# A minibinder for a Streptomyces acetyltransferase

The starting design is a 74-residue minibinder that rests its second and third helices against a loop-rich surface of its target, a GNAT family N-acetyltransferase from Streptomyces.

Target sequence: MLFDDQGCGIGLKVMRYEFAAARGDAYDDNWLVVRGEVVTPEGRRTFTEPCLLTDEARRLSAWLREAAADGGAPAVLDFIEPTLTFRRVPEGVRVGLAHAGPGLPDAVDVRVGPAGLLRAADAWDAELAPFPAR

Starting design: SERVREMFDRLVEKLREAGNEERVRRVRRLAERLRDAGDLELAERFLLRMAEIFAAEHPAGEAALERVREIAAR

A model of the two together, with the target as the first chain:
């Protein structure tokens, strides 16, 4: 969803809730298994981690839109699990991956403007649609 | 690293008393990953965040959070 004009960056997909059956636990019921595809000049790497709550995933959508509008998005968006972080940088976004698994770069810088950020937010919203908070 | 271990032990102790073995596995997996990477400051933040979540969900979590915060403040 976040790719520069060279095709480098990161794509994120939501695969499923971590636990199929809801048990009434506001956190355990809401962990999402996220698959990331990381493309750099050195190649393609992937990870699959149960690393975002439904609420955190929606915070990422909001953060992307606020960053596109320069509307006060925090400089850094981080989450309970440190698998992913998002940082505003002058030319776009730095996605932190140091704790996403072996063989991944520590971060990927994605040169992307406001339109690219809005397209990423739209794509992420589409990924989230089947996974409401429960 | 002794601080991270102590924070981990206190949180896991309380999570086990509450019977939440899934949460214990999550905390162990990530705390160990962060410690093995040498990122002790992030490990402490993660443990604090997990303690905060526990405190919001369960009466035993307040005691866990208090203890984890005390250790982090040393």
């Amino acid at each position: 969803m976040l790719f520069d004009d060279q095709g480098c960056g990161i794509g994120l997909k939501v695969m499923r809730y971590e636990f199929a059956a809801a048990r009434g636990d506001a956190y355990d019921d809401n962990w999402l298994v996220v698959r990331g595809e990381v493309v750099t000049p050195e190649g393609r790497r992937t990870f699959t981690e149960p690393c975002l709550l439904t609420d955190e995933a929606r915070r990422l959508s909001a953060w992307l839109r606020e960053a596109a509008a320069d509307g006060g998005a925090p400089a850094v968006l981080d989450f309970i699990e440190p698998t992913l972080t998002f940082r505003r940088v002058p030319e776009g976004v730095r996605v932190g991956l140091a704790h996403a698994g072996p063989g991944l770069p520590d971060a990927v810088d994605v040169r992307v403007g406001p339109a690219g950020l809005l397209r990423a937010a739209d794509a992420w919203d589409a990924e989230l649609a089947p996974f409401p908070a429960r | 690293s002794e601080r991270v271990r102590e924070m981990f032990d206190r949180l896991v102790e309380k999570l086990r008393e509450a019977g939440n073995e899934e949460r214990v596995r999550r905390v162990r997996r990530l705390a160990e990953r962060l410690r093995d990477a040498g990122d002790l400051e992030l490990a402490e933040r993660f443990l604090l965040r997990m303690a905060e979540i526990f405190a919001a969900e369960h009466p035993a979590g307040e005691a866990a959070l208090e203890r984890v915060r005390e250790i982090a403040a040393r």

On helix 2, binder Arg23, Arg26, Arg29 and Arg33 form salt bridges across an acidic surface made of target Glu18, Asp25, Asp28, Glu49 and Glu81. Alongside, binder Leu34 and Leu42 cover target Pro82 and His99, while binder Ile53 meets target Tyr27 and Ile80.

However plausible, the structures and binding effects described here are computed, not measured. Each variant is made from, and compared with, the best design so far.

## The arginines of helix 2

Variant R23E with R49A shows a large loss in predicted affinity. Binder Arg23 pairs with target Asp25 and Asp28, which would probably repel a glutamate, and alanine removes most of the side chain that binder Arg49 lays against target Ile80. The variant has no reliable binding pose, and the effects cannot be separated.

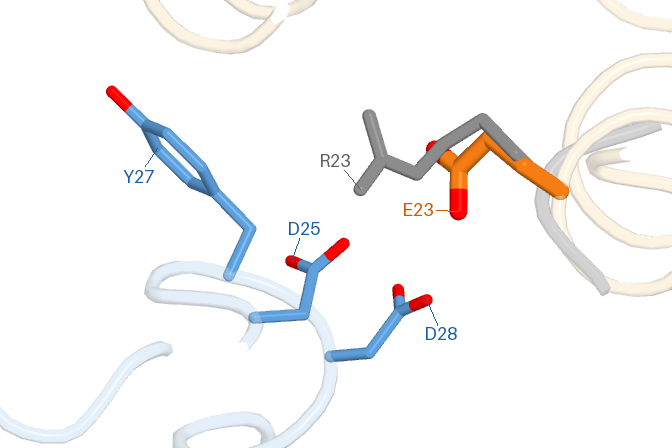
R23E overlaid on the earlier pose, with the old side chain gray, the new one orange, and target Asp25, Tyr27 and Asp28 blue. Each close-up shows one of several predicted models, with close polar atoms joined by dashes; some don't hold up in repeat predictions, and the text doesn't count them.

Upon R23L alone, the complex is predicted to form far less readily. Leucine cannot pair with target Asp25 and Asp28, and the binder's placement becomes uncertain. This design apparently depends on that attraction, since it suffers even without an added negative charge.

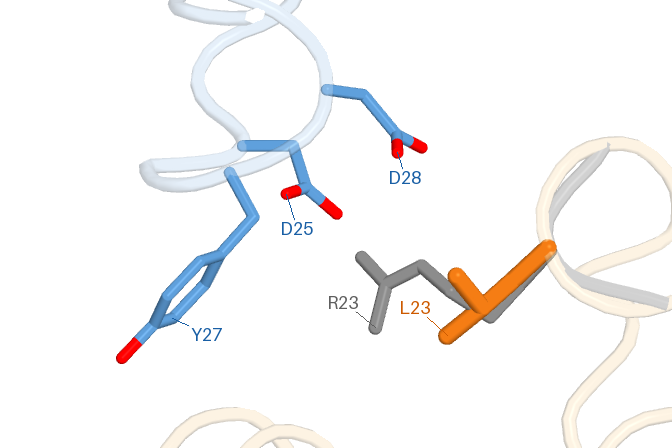
R23L overlaid on the earlier pose, beside target Asp25, Tyr27 and Asp28.

Relative to the best design so far, R33N greatly weakens the predicted association. Binder Arg33 forms a salt bridge with target Glu49 and a hydrogen bond to the backbone of target His99. No dependable pose emerges with asparagine, which is neutral and probably too short to span them.

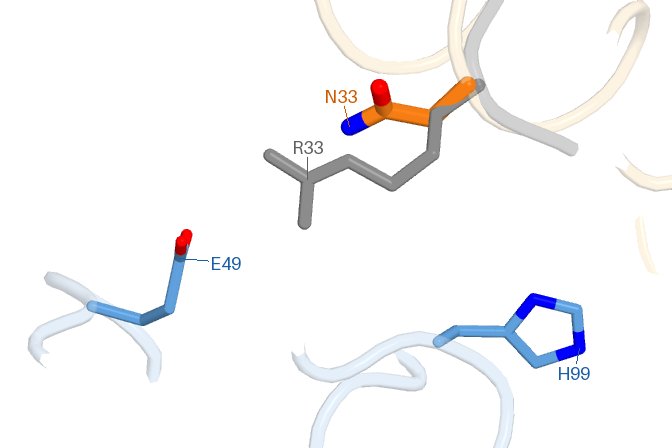
R33N overlaid on the earlier pose, near target Glu49 and His99.

Combining R29N and I53M brings a large loss in computed affinity. Asparagine lacks the charge that ties binder Arg29 to target Glu49 and Glu81, while methionine replaces the branched side chain resting on target Tyr27 and Ile80 with a more flexible one. The pose is unresolved, and either mutation could be responsible.

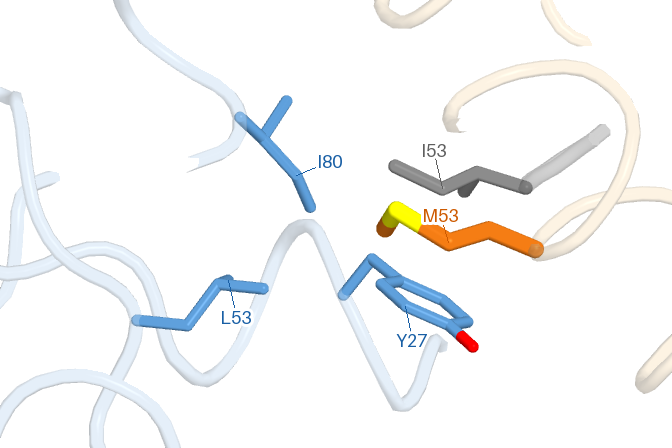
I53M with target Tyr27, Leu53 and Ile80.

## Around target Glu81

With L30Y, the modelled complex forms less readily. Binder Leu30 lies against target Glu81, and a tyrosine ring may be too bulky there, though no trustworthy pose is available to confirm this.

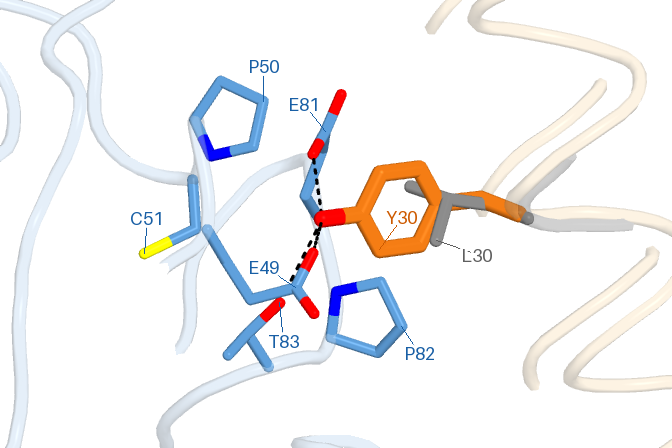
L30Y with target Glu49, Pro50, Glu81 and Pro82.

F46L weakens the predicted association. Binder Phe46 only grazes target Ile80, and the leucine variant cannot be placed reliably, so the contacts explain little. The ring may fill space or support the binder's helices in a way leucine cannot.

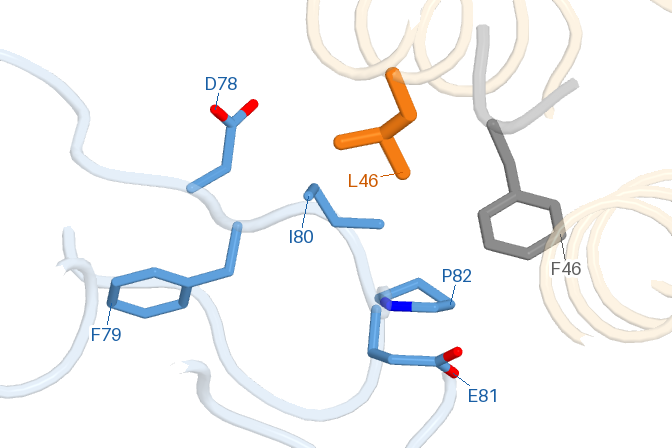
F46L beside target residues Asp78 to Pro82.

Variant N20H with R26W shows a steep drop in predicted affinity. Binder Asn20 merely brushes target Asp25 and Asp28. Binder Arg26, however, pairs with target Glu18 and Glu81, leans on Trp31 and hydrogen-bonds to the Pro50 backbone. Losing that network is the likelier reason no clear pose remains, although neither mutation is tested alone.

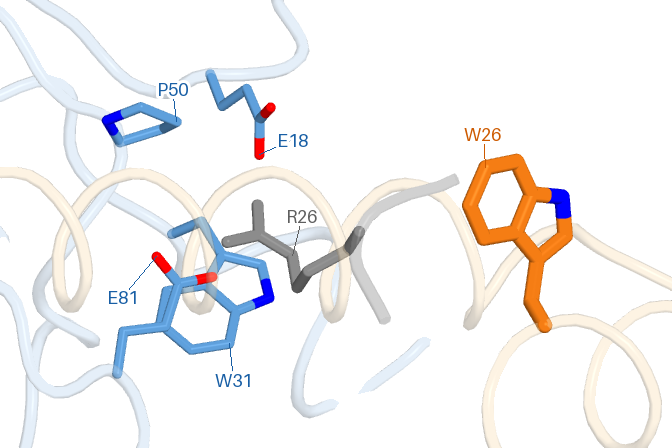
R26W overlaid on the earlier pose, among target Glu18, Trp31, Pro50 and Glu81.

## The flanks of the interface

Upon E22K and R23H, the complex is expected to form much less readily. Binder Glu22 touches target Phe19, and where lysine would sit is unknown because the pose is uncertain. Histidine, shorter than arginine and mostly neutral, is probably a poor partner for target Asp25 and Asp28, consistent with the earlier R23L result.

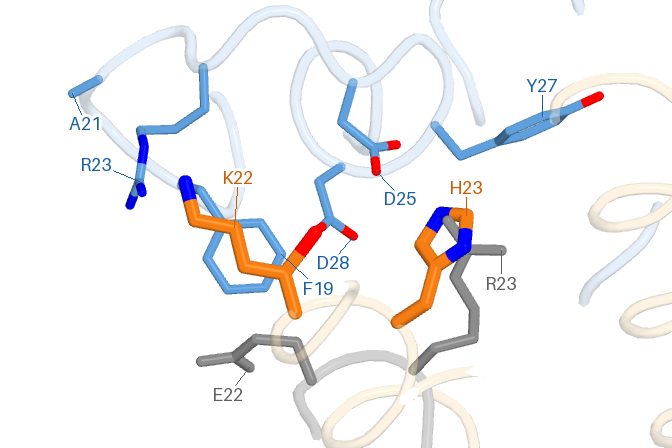
E22K and R23H with target Phe19, Arg23, Asp25 and Asp28.

Together, R33N and R49Y sharply weaken the modelled association. The binder again gives up the arginine that reaches target Glu49 and His99, and finds no convincing pose. Because R33N alone is so costly, this says little about tyrosine beside target Ile80.

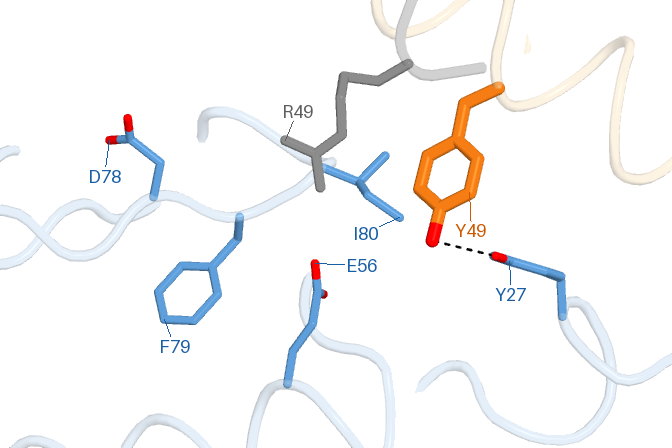
R49Y with target Tyr27, Glu56, Asp78, Phe79 and Ile80.

Variant L34Q gives a large loss in predicted affinity. Binder Leu34 covers the rings of target Pro82 and His99, where a polar amide is presumably harder to bury. The variant has no well-defined placement, and the starting design remains the best so far.

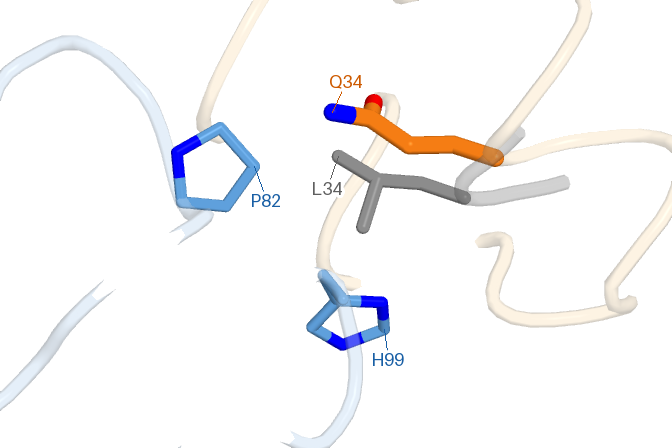
L34Q next to target Pro82 and His99.

## Helix 3 and the start of helix 2

Upon F46Y, the complex is predicted to form far more readily. Where phenylalanine only skims target Ile80, binder Tyr46 hydrogen-bonds to target Glu81 and nestles against it and Pro82. Binder Asn20 also gains a hydrogen bond to target Asp28. Read with F46L, this suggests that the ring suits the space and the added hydroxyl supplies a partner for the carboxylate. F46Y is carried forward.

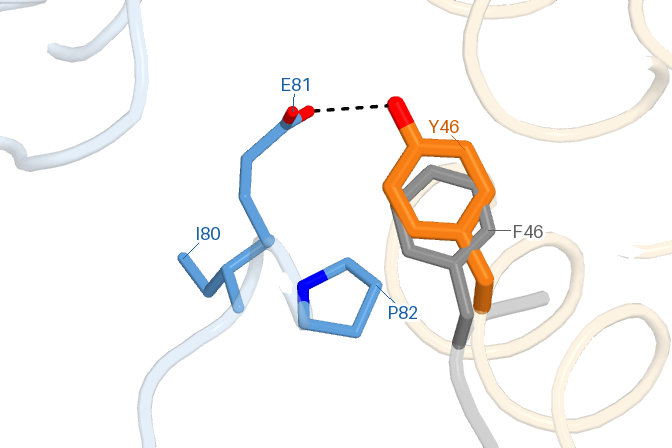
F46Y with target Ile80, Glu81 and Pro82.

Relative to that design, E22R with R49K strengthens the predicted association. Binder Lys49 keeps the contact with target Ile80 and adds a hydrogen bond to the backbone of target Phe79. Binder Arg22 stays on target Phe19 and reaches Asp28, but the glutamate's salt bridge with target Arg23 gives way to a contact between like charges. Binder Asn20 also loses its new hydrogen bond. The backbone bond and the extra positive charge facing an acidic surface may outweigh these costs, though neither mutation can take the credit alone. Both are kept.

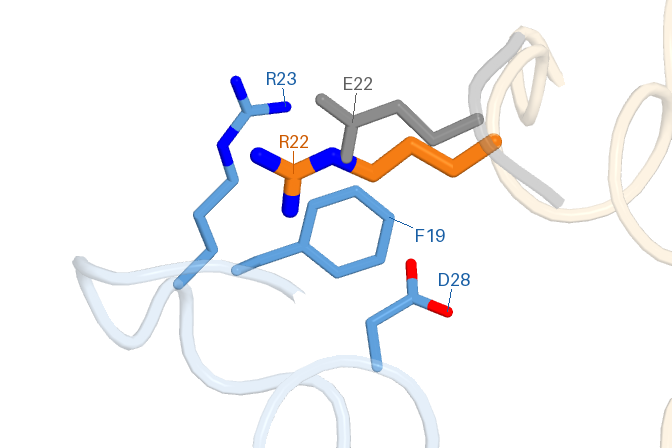
E22R with target Phe19, Arg23 and Asp28.

Variant R23L, made in this new background, shows essentially no change in predicted affinity. The salt bridge to target Asp25 disappears, and leucine finds no lasting partner. Elsewhere, binder Leu34 and Glu57 gain contact with target Pro82 and Asp25, respectively, while binder Arg22 and Ala37 leave target Asp28 and His99. The mutations adopted since its first test may now hold the binder in place without this salt bridge. R23L is not retained.

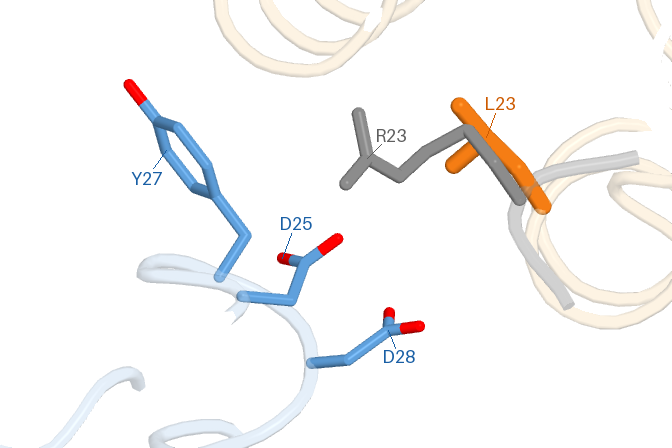
R23L with target Asp25, Tyr27 and Asp28.

## Around target His99 and Ile80

With R33Q and K49V, the modelled complex forms far less readily. Glutamine cannot reproduce the salt bridge from binder Arg33 to target Glu49, and valine's side chain cannot hydrogen-bond to the backbone of target Phe79. Either loss could explain why no reliable pose is found.

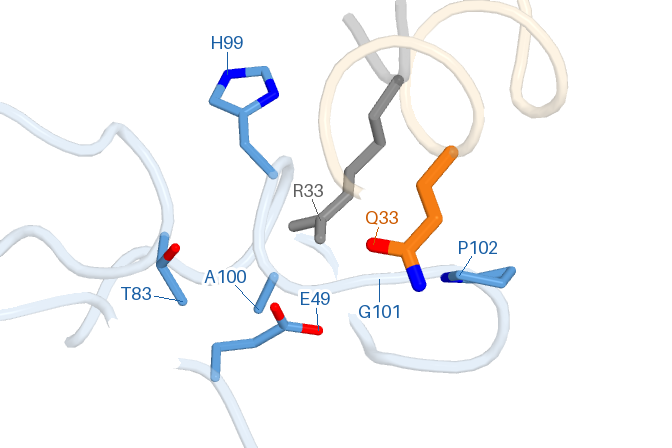
R33Q with target Glu49, Thr83, His99 and Ala100.

Compared with the best design so far, R26H with L34F greatly weakens the computed association. Binder His26 stays on target Trp31, but offers Glu18 and Glu81 hydrogen bonds in place of salt bridges and loses the bond to the Pro50 backbone. Binder Phe34 extends the leucine's contact with target His99 to Pro82 and Ala98, and binder Arg22 gains a hydrogen bond to the backbone of target Ala21. These additions may fail to repay the lost charge, although the larger ring could also carry a cost.

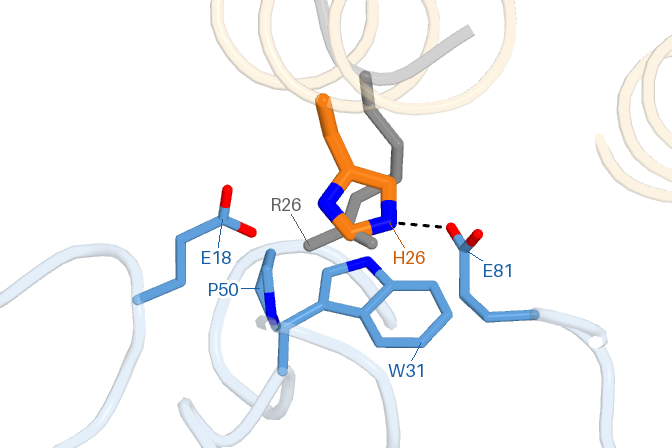
R26H among target Glu18, Trp31, Pro50 and Glu81.

Variant L42F with I53M shows a large loss in predicted affinity. Binder Phe42 keeps target Pro82 and adds His99, while binder Met53 meets target Tyr27 and Ile80 as isoleucine does. Binder Arg26 and Ala37 lose their packing against target Glu81 and His99, respectively. Altered side-chain shapes may disturb the fit, but these modest changes do not account for so large a drop.

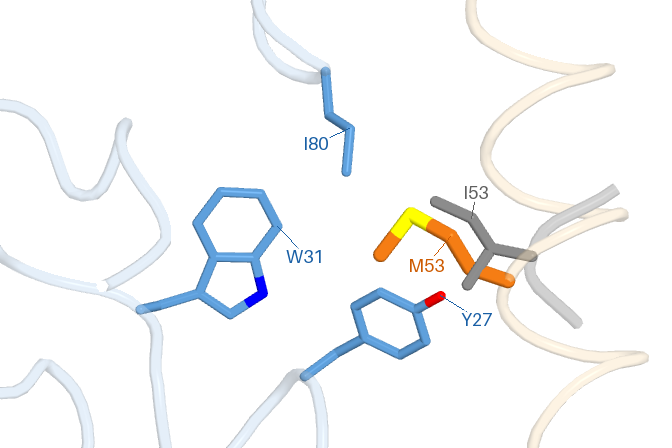
I53M with target Tyr27, Trp31 and Ile80.

## The whole interface

The best design overall carries E22R, F46Y and R49K, and is predicted to bind far better than the start, in a well-defined pose.

Final design: SERVREMFDRLVEKLREAGNERRVRRVRRLAERLRDAGDLELAERYLLKMAEIFAAEHPAGEAALERVREIAAR

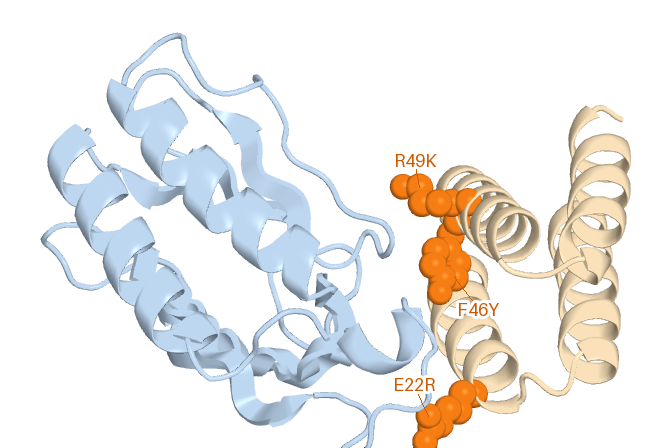
The final complex, with the target pale blue, the binder pale orange, and the side chains from E22R, F46Y and R49K as orange spheres.

The predictions favor long, positive side chains along helix 2: binder Arg26 for target Glu18 and Glu81, and binder Arg29 and Arg33 for target Glu49. Of these, only Arg33 is tested alone. Binder Arg23 matters greatly in the starting design but appears dispensable in the final one. The clearest gain comes from binder Tyr46, which offers a ring and a hydrogen-bond donor to the target's Glu81–Pro82 loop. Binder Arg22 and Lys49 are favored as a pair.

The predictions also favor keeping aliphatic side chains at binder Leu30, Leu34, Leu42 and Ile53, though the evidence for the last two comes only from combined mutations. They argue against shortening or neutralizing the central arginines, placing a polar group at position 34, removing the ring at position 46, or enlarging the interface leucines into aromatics.